Redesigning a minibinder against an MmcQ/YjbR family protein

The target, an MmcQ/YjbR family DNA-binding protein from Actinomycetes: MNGKALQGTAQKRAEELPATTLYSFEPGWEAARVVDKWFMLMTEVPGRPVVIVKSRPDDALALCAAYADITPGYHMNKRHWITLAPGNSIDKKLVRDLVTESYRLVVGNLPKSRRPVDPMRFGTG

The starting design, a 65-residue minibinder: MFEFNEEYDKRSDIYLKKVKEVVGYPLDELRKLNYKKARKSGGSKSLAVLGIELASELQDLKDDQ

Predicted structure:
Amino acid sequence: MNGKALQGTAQKRAEELPATTLYSFEPGWEAARVVDKWFMLMTEVPGRPVVIVKSRPDDALALCAAYADITPGYHMNKRHWITLAPGNSIDKKLVRDLVTESYRLVVGNLPKSRRPVDPMRFGTG
Amino acid sequence: MFEFNEEYDKRSDIYLKKVKEVVGYPLDELRKLNYKKARKSGGSKSLAVLGIELASELQDLKDDQ
Repeated sequence: MNGKALQGTAQKRAEELPATTLYSFEPGWEAARVVDKWFMLMTEVPGRPVVIVKSRPDDALALCAAYADITPGYHMNKRHWITLAPGNSIDKKLVRDLVTESYRLVVGNLPKSRRPVDPMRFGTG
Repeated sequence: MFEFNEEYDKRSDIYLKKVKEVVGYPLDELRKLNYKKARKSGGSKSLAVLGIELASELQDLKDDQ
């Protein structure tokens, strides 16, 4: 998928998630936060639009190994963040799923009283 | 060797206040951590990049607790 489709897909999914705010942290850096915690960033890696999302460390290792277009987080904690780049190894469904998983992880780390959804049941119906 | 000065703190505080909103650390503590990162990079990283790195590292540290 191309970079415009990549970031557009990620942004659209983030906007659908409860209690999410998108904002510009810095020119060239857009962030999505649930309540007050980041779960997605978007930027350009020299001329290449990318999406950066949180992942479990084991999942991050597996995703980076399985997908040519997934690498450790750009300027983020590489144990917990992955970078999605334009290319043929990722598609719209995977991008949406990874944005959702990042959101669930971050919500799960919020105090229970501040969680907009139950992170164990979100997306199951 | 880098030295703290008022002009550097003025510029870096713009980004460190944004970091504080994410992680909740005191600004004085964020300045010390930012100074260490800036010296380590030899000045090659922008203040915005330093702020992003610091926020992600500290957010994840709290999440691991």

The site on the target was rich in aromatic residues. Its strands supplied Phe25, Trp29, Trp38 and Trp81, along with charged Glu26, Lys37 and Lys54, and a neighboring loop supplied His75, Met76, Asn77, Arg79 and His80. The binder met this surface with its first and third helices.

Every structure and binding outcome here was predicted by computer, and none was measured. Each variant was built from and compared with the template, the best design up to that point. Replacements always refer to the binder.

1. With p.Tyr15Phe + p.Glu21Ser + p.Glu53Phe, predicted binding was reduced. In the template, the binder's Tyr15 hydrogen-bonded to the target's Glu26, and its Glu53 to the target's His75, while Glu21 only grazed the surface. A phenylalanine side chain can make neither bond, which may explain the loss, but the variant had no reliable pose to inspect.

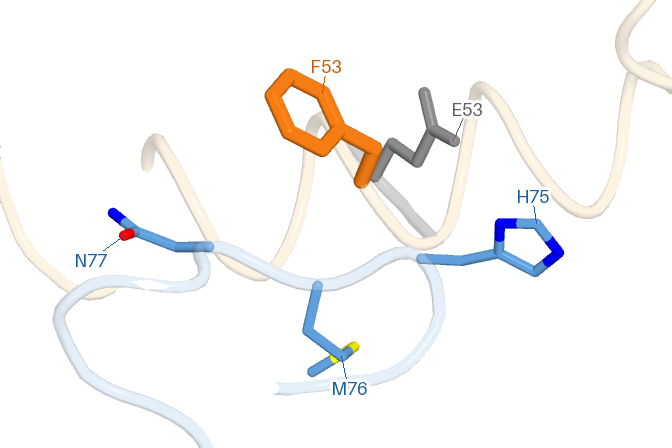
The p.Glu53Phe replacement beside target His75, Met76 and Asn77, with the old side chain in gray, the new one in orange and target residues in blue. Only one of the repeated predictions is pictured each time, with dashes for its possible hydrogen bonds; the discussion ignores those that don't recur across predictions.

2. The combination p.Ile52Leu + p.Gln59Met + p.Asp60Ala gave a much higher predicted affinity and became the template. All three sat in helix 3. Leu52 kept isoleucine's contacts with target Phe25, Trp29 and Trp38 and also reached Met76. Met59 traded glutamine's contacts with target Lys37 and the Trp38 backbone for packing against Trp81. Ala60 gave up a salt bridge to target Lys54 and hydrogen bonds to Asn77 and Trp81, yet still rested against Asn77 and His80. Burying polar groups costs them their water, so nonpolar side chains may have suited this patch better, though no replacement could be credited alone.

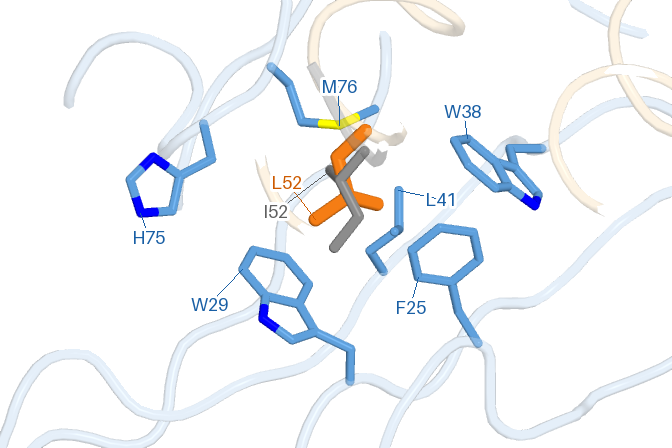
The p.Ile52Leu replacement among target Phe25, Trp29, Trp38, Leu41, His75 and Met76.

3. For p.Met59Leu + p.Lys62Arg + p.Asp64Glu, predicted affinity fell sharply, and no dependable pose emerged. The binder's Met59 had lain against target Trp81, and its Asp64 had paired with target Arg79 and His80. Lys62 had scarcely been involved. Branched leucine may not have followed methionine's path, and the longer glutamate may have misplaced the charge.

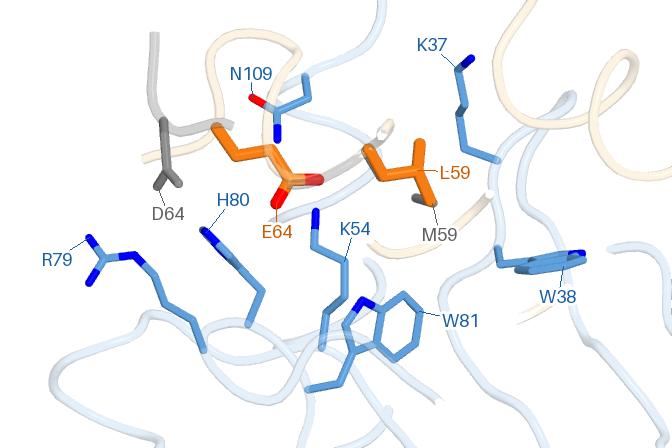
The p.Asp64Glu and p.Met59Leu replacements, overlaid on the template's pose, near target Lys54, Arg79, His80 and Trp81.

4. After p.Lys36Glu + p.Val49Ile + p.Lys62Gln, predicted binding improved, and all three were carried forward. The binder's Val49 had packed against target His75, and the slightly larger isoleucine reached Trp29 as well. Gln62 made a hydrogen bond to target Lys37, a partner that lysine would tend to repel. Binder position 36, in helix 2, had no lasting contact either way, but Met59 gained packing against target Lys37 and Trp38.

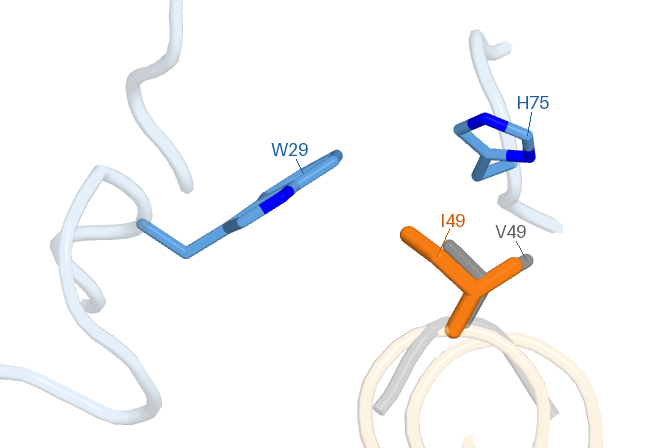
The p.Val49Ile replacement next to target Trp29 and His75.

5. The variant p.Leu52Gly + p.Glu57Asp + p.Gln62Lys was expected to be a far weaker binder and could not be placed with confidence. Glycine removed the side chain that had nestled among target Phe25, Trp29 and Trp38, probably leaving a hole and loosening helix 3. The other replacements shortened the binder's Glu57, which had hydrogen-bonded to target Asn77, and restored a positive charge near target Lys37.

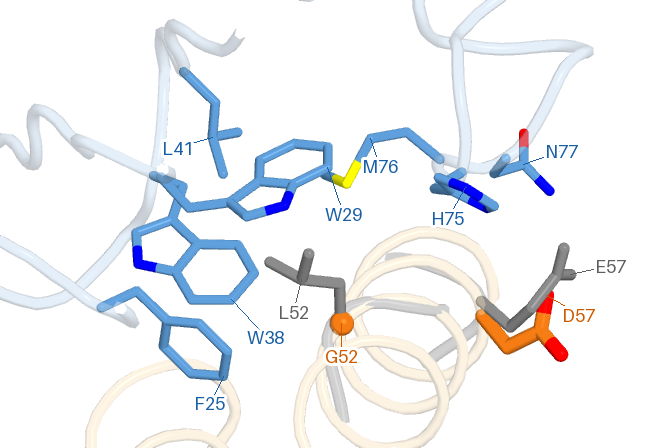
The p.Leu52Gly and p.Glu57Asp replacements, overlaid on the template's pose, near target Phe25, Trp29, Trp38 and Asn77.

6. With p.Asn5Thr + p.Glu21Pro + p.Leu47Pro, predicted affinity decreased greatly, leaving no trustworthy pose. Of the original residues, only Glu21 had a steady partner, forming a salt bridge with target Arg33. Leu47, however, lay in helix 3. Proline lacks the backbone hydrogen that a helix needs, so it may have distorted the segment carrying most of the interface.

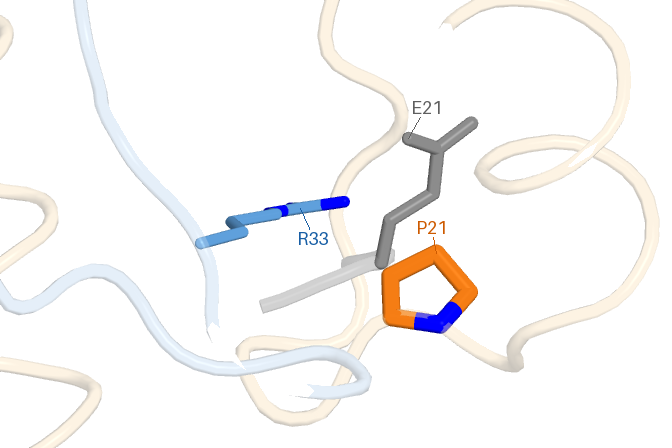
The p.Glu21Pro replacement near target Arg33.

7. The pair p.Glu21Pro + p.Gly51Ala raised predicted affinity and became the template. Pro21 exchanged the salt bridge to target Arg33 for packing against Asp36, and the binder's Val19 gained contact with target Phe25. Ala51 only brushed Phe25, as glycine had, but alanine generally steadies a helix. Pro21 was evidently tolerated, which pointed to Pro47 as the likelier problem in the previous variant.

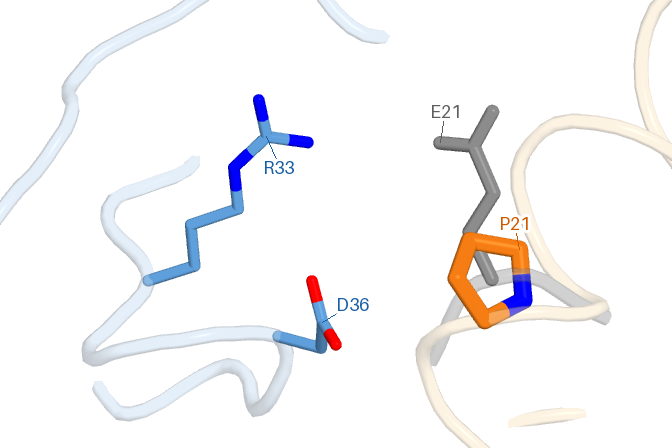
The p.Glu21Pro replacement with target Arg33 and Asp36.

8. With p.Phe4Leu + p.Ser12Ala + p.Leu52Ile, predicted binding was essentially unchanged, and the template stayed. Binder positions 4 and 12 made no stable contact before or after. Ile52 lost leucine's reach to target Met76 but held Phe25, Trp29 and Trp38. Either isomer seemed to serve, suggesting that the gain in variant 2 owed more to positions 59 and 60.

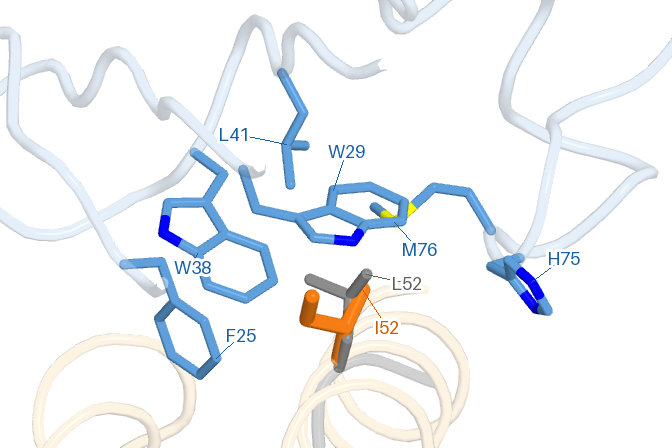
The p.Leu52Ile replacement with target Phe25, Trp29, Trp38, Leu41, His75 and Met76.

9. For p.Tyr15Phe + p.Pro21Lys + p.Glu57Lys, predicted affinity was lower. Lacking tyrosine's hydroxyl, Phe15 still packed against target Phe25 but lost both its hydrogen bond and its packing with Glu26. Lys21 hardly met target Asp36, despite their opposite charges, and Lys57 dropped glutamate's contacts with target Asn77. The binder's Val19 and Ala60 also slipped away from target Phe25 and His80, respectively, so the losses were spread across the interface.

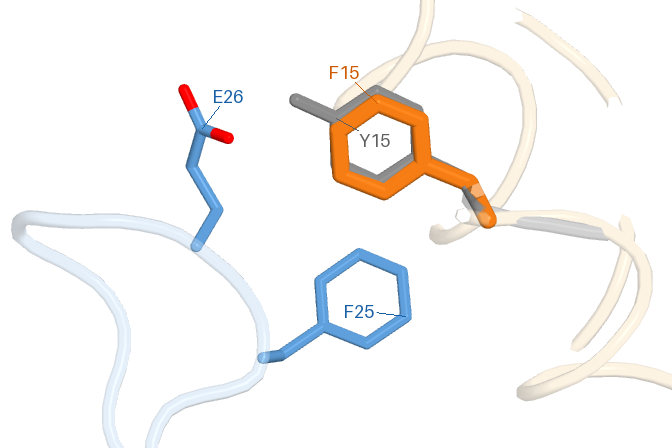
The p.Tyr15Phe replacement beside target Phe25 and Glu26.

10. The set p.Val19Arg + p.Glu53His + p.Asp64Glu reduced predicted binding severely, and its pose was uncertain. Arginine put a long, charged side chain where valine had touched the ring of target Phe25. The other replacements altered the binder's polar partners for target His75, Arg79 and His80. Any of them could have been responsible, although Glu64 had also featured in variant 3.

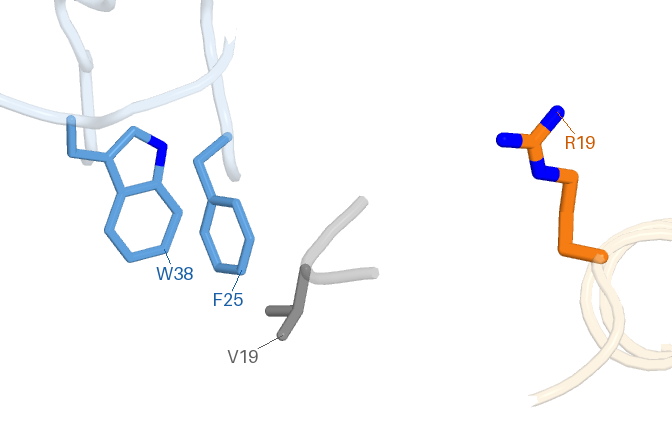
The p.Val19Arg replacement, overlaid on the template's pose, near target Phe25 and Trp38.

11. With p.Tyr15Leu + p.Met59Leu + p.Asp64Asn, predicted affinity fell a long way. Leu15 still packed against target Phe25 and Glu26 but could not hydrogen-bond to the latter. Leu59 lost methionine's packing against target Trp38 and Trp81 and merely skimmed Lys37. Neutral Asn64 kept neither the salt bridge to target Arg79 nor the hydrogen bond to His80. Together, the changes suggested that a side chain of similar size was not enough where reach or charge mattered.

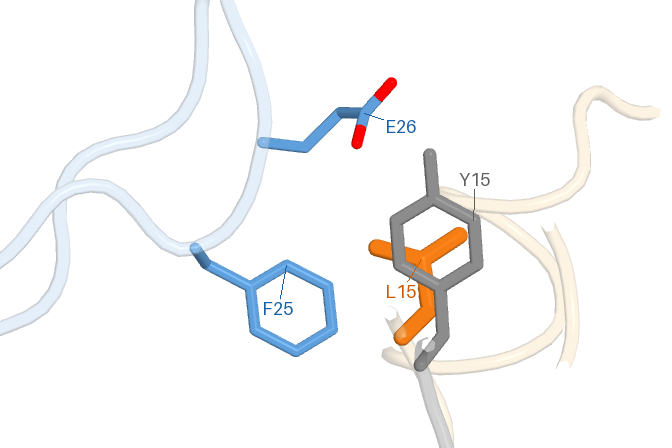
The p.Tyr15Leu replacement beside target Phe25 and Glu26.

12. The variant p.Leu52Phe + p.Ser56Tyr + p.Ala60Leu had a much lower predicted affinity and no convincing pose. It enlarged three residues along the contact face of helix 3. Leu52 had fitted among the target's aromatic rings, Ser56 had lain against target Met76 and bonded to the Asn77 backbone, and Ala60 had sat against Asn77 and His80. The added bulk probably kept the helix from seating.

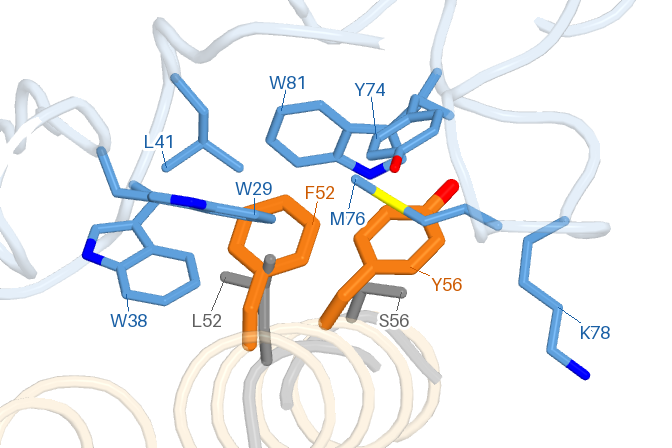
The p.Leu52Phe and p.Ser56Tyr replacements among target Trp29, Trp38, Leu41, Tyr74, Met76, Lys78 and Trp81.

13. After p.Tyr15Phe + p.Glu53Ala + p.Ala60Val, predicted binding was greatly reduced. Phe15 touched target Glu26 without a hydrogen bond and no longer packed against Phe25. Ala53 all but lost glutamate's contact with target His75. Val60 kept alanine's neighbors, target Asn77 and His80, but the binder's Asp64 came away from Arg79 and His80. Valine's extra bulk may have nudged the end of the helix outward.

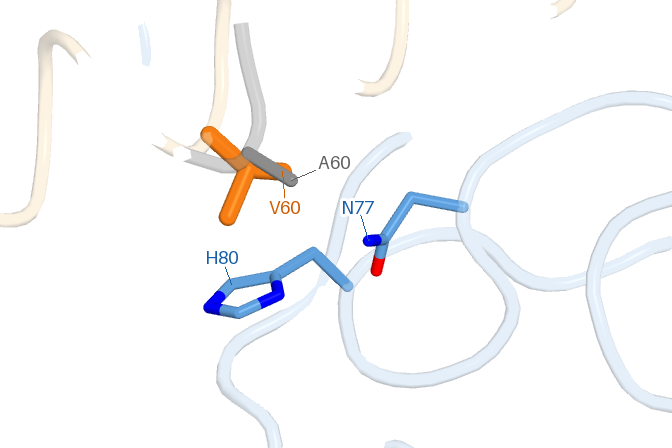
The p.Ala60Val replacement against target Asn77 and His80.

14. With p.Tyr15Gln + p.Val22Trp + p.Ile49Leu, the design was expected to be a much weaker binder, and its placement was unresolved. The binder's Val22 had packed against target Trp38 while its backbone bonded to Lys37, a close approach that probably left little room for tryptophan. Gln15 also removed the ring that had touched target Phe25 and Glu26, and Leu49 reshaped the side chain facing target Trp29 and His75.

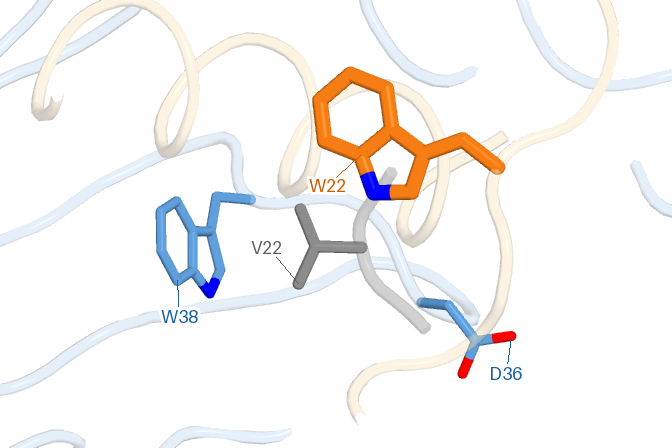
The p.Val22Trp replacement, overlaid on the template's pose, near target Asp36 and Trp38.

15. For p.Tyr8Phe + p.Asn34Phe + p.Leu52Ile, predicted affinity increased, making this the template. Binder positions 8 and 34, in helices 1 and 2, had no persistent target contact before or after. Ile52 again kept target Phe25, Trp29 and Trp38 and lost Met76, while the binder's Glu57 let go of target Asn77. The contacts did not explain the gain, though the new phenylalanines may have acted through the binder's own fold.

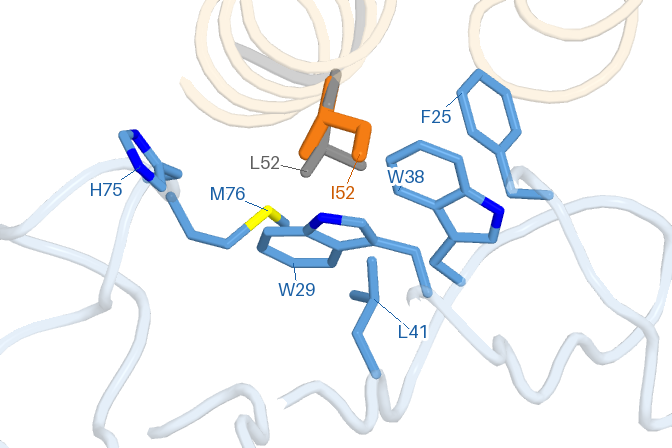
The p.Leu52Ile replacement amid target Phe25, Trp29, Trp38, Leu41, His75 and Met76.

16. With p.Ile52Leu + p.Ala55Asp + p.Asp64Leu, predicted affinity dropped steeply, and no credible pose remained. Leu52 had served in earlier templates, so suspicion fell on the others. Asp55 placed a charge where alanine had packed against target Trp38, while Leu64 removed the charge that had paired with target Arg79 and could not hydrogen-bond to His80.

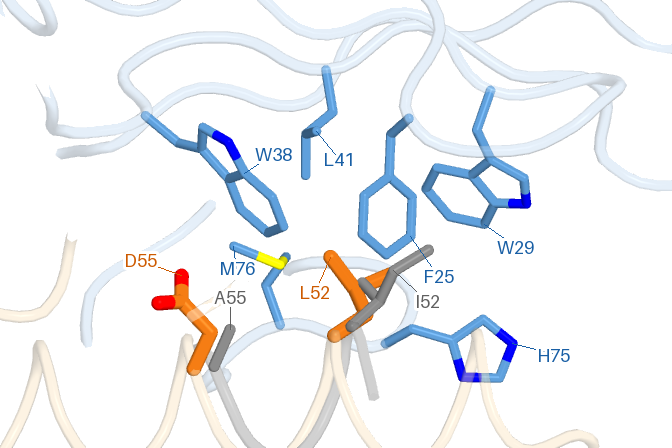
The p.Ile52Leu and p.Ala55Asp replacements near target Phe25, Trp29, Trp38, Leu41, His75 and Met76.

17. The combination p.Pro21Glu + p.Lys32Glu + p.Ile49Val lowered predicted affinity. Glu21 regained the salt bridge to target Arg33 in place of proline's packing against Asp36, and the binder's Val19 lost target Phe25. Val49 kept target His75 but fell short of Trp29. Binder position 32 had no regular contact in either form. Although the binder's Met59 and Gln62 gained contacts with target Lys37, these apparently did not offset the lost packing.

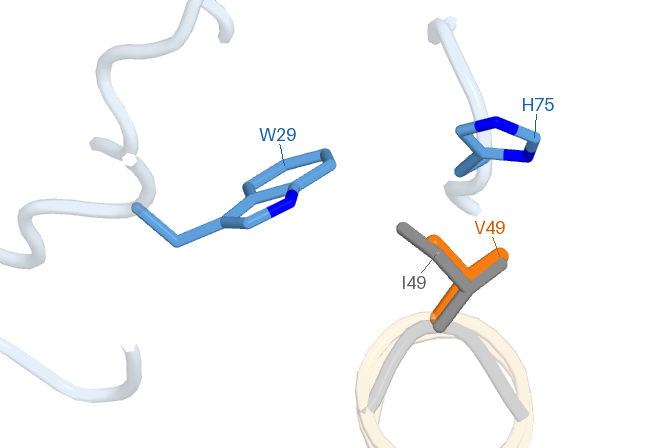
The p.Ile49Val replacement next to target Trp29 and His75.

The best design overall was variant 15, which had a confidently modelled interface and a far higher predicted affinity than the start. It carried p.Tyr8Phe + p.Glu21Pro + p.Asn34Phe + p.Lys36Glu + p.Val49Ile + p.Gly51Ala + p.Gln59Met + p.Asp60Ala + p.Lys62Gln.

Its sequence: MFEFNEEFDKRSDIYLKKVKPVVGYPLDELRKLFYEKARKSGGSKSLAILAIELASELMALQDDQ

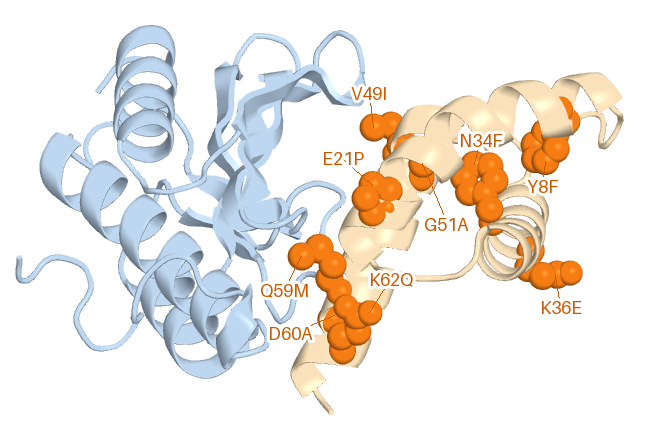
The whole final complex, with the target in pale blue, the binder in pale orange and side chains that differ from the start as orange spheres.

Because replacements came in groups, the preferences at single positions remained inferences. The predictions favored a nonpolar center fitted to the target's Phe25, Trp29, Trp38 and Trp81. On the binder, that meant isoleucine or leucine at 52, isoleucine at 49, flexible methionine at 59, valine at 19 and 22, and proline at 21. Where helix 3 ran close to the target, they favored small residues: alanine at 51, 55 and 60, and serine at 56.

Around that center, the predictions favored keeping specific polar pairs: binder Tyr15 with target Glu26, binder Glu53 with target His75, and binder Asp64 with target Arg79 and His80. Every variant that altered one of these fared worse. The binder's Lys18 and Asp63, never replaced, also bonded to the target's Phe25 backbone and Lys54, respectively. The changes to avoid appeared to be added bulk at binder positions 22, 56 or 60, charge at 19 or 55, glycine at 52, and proline within helix 3.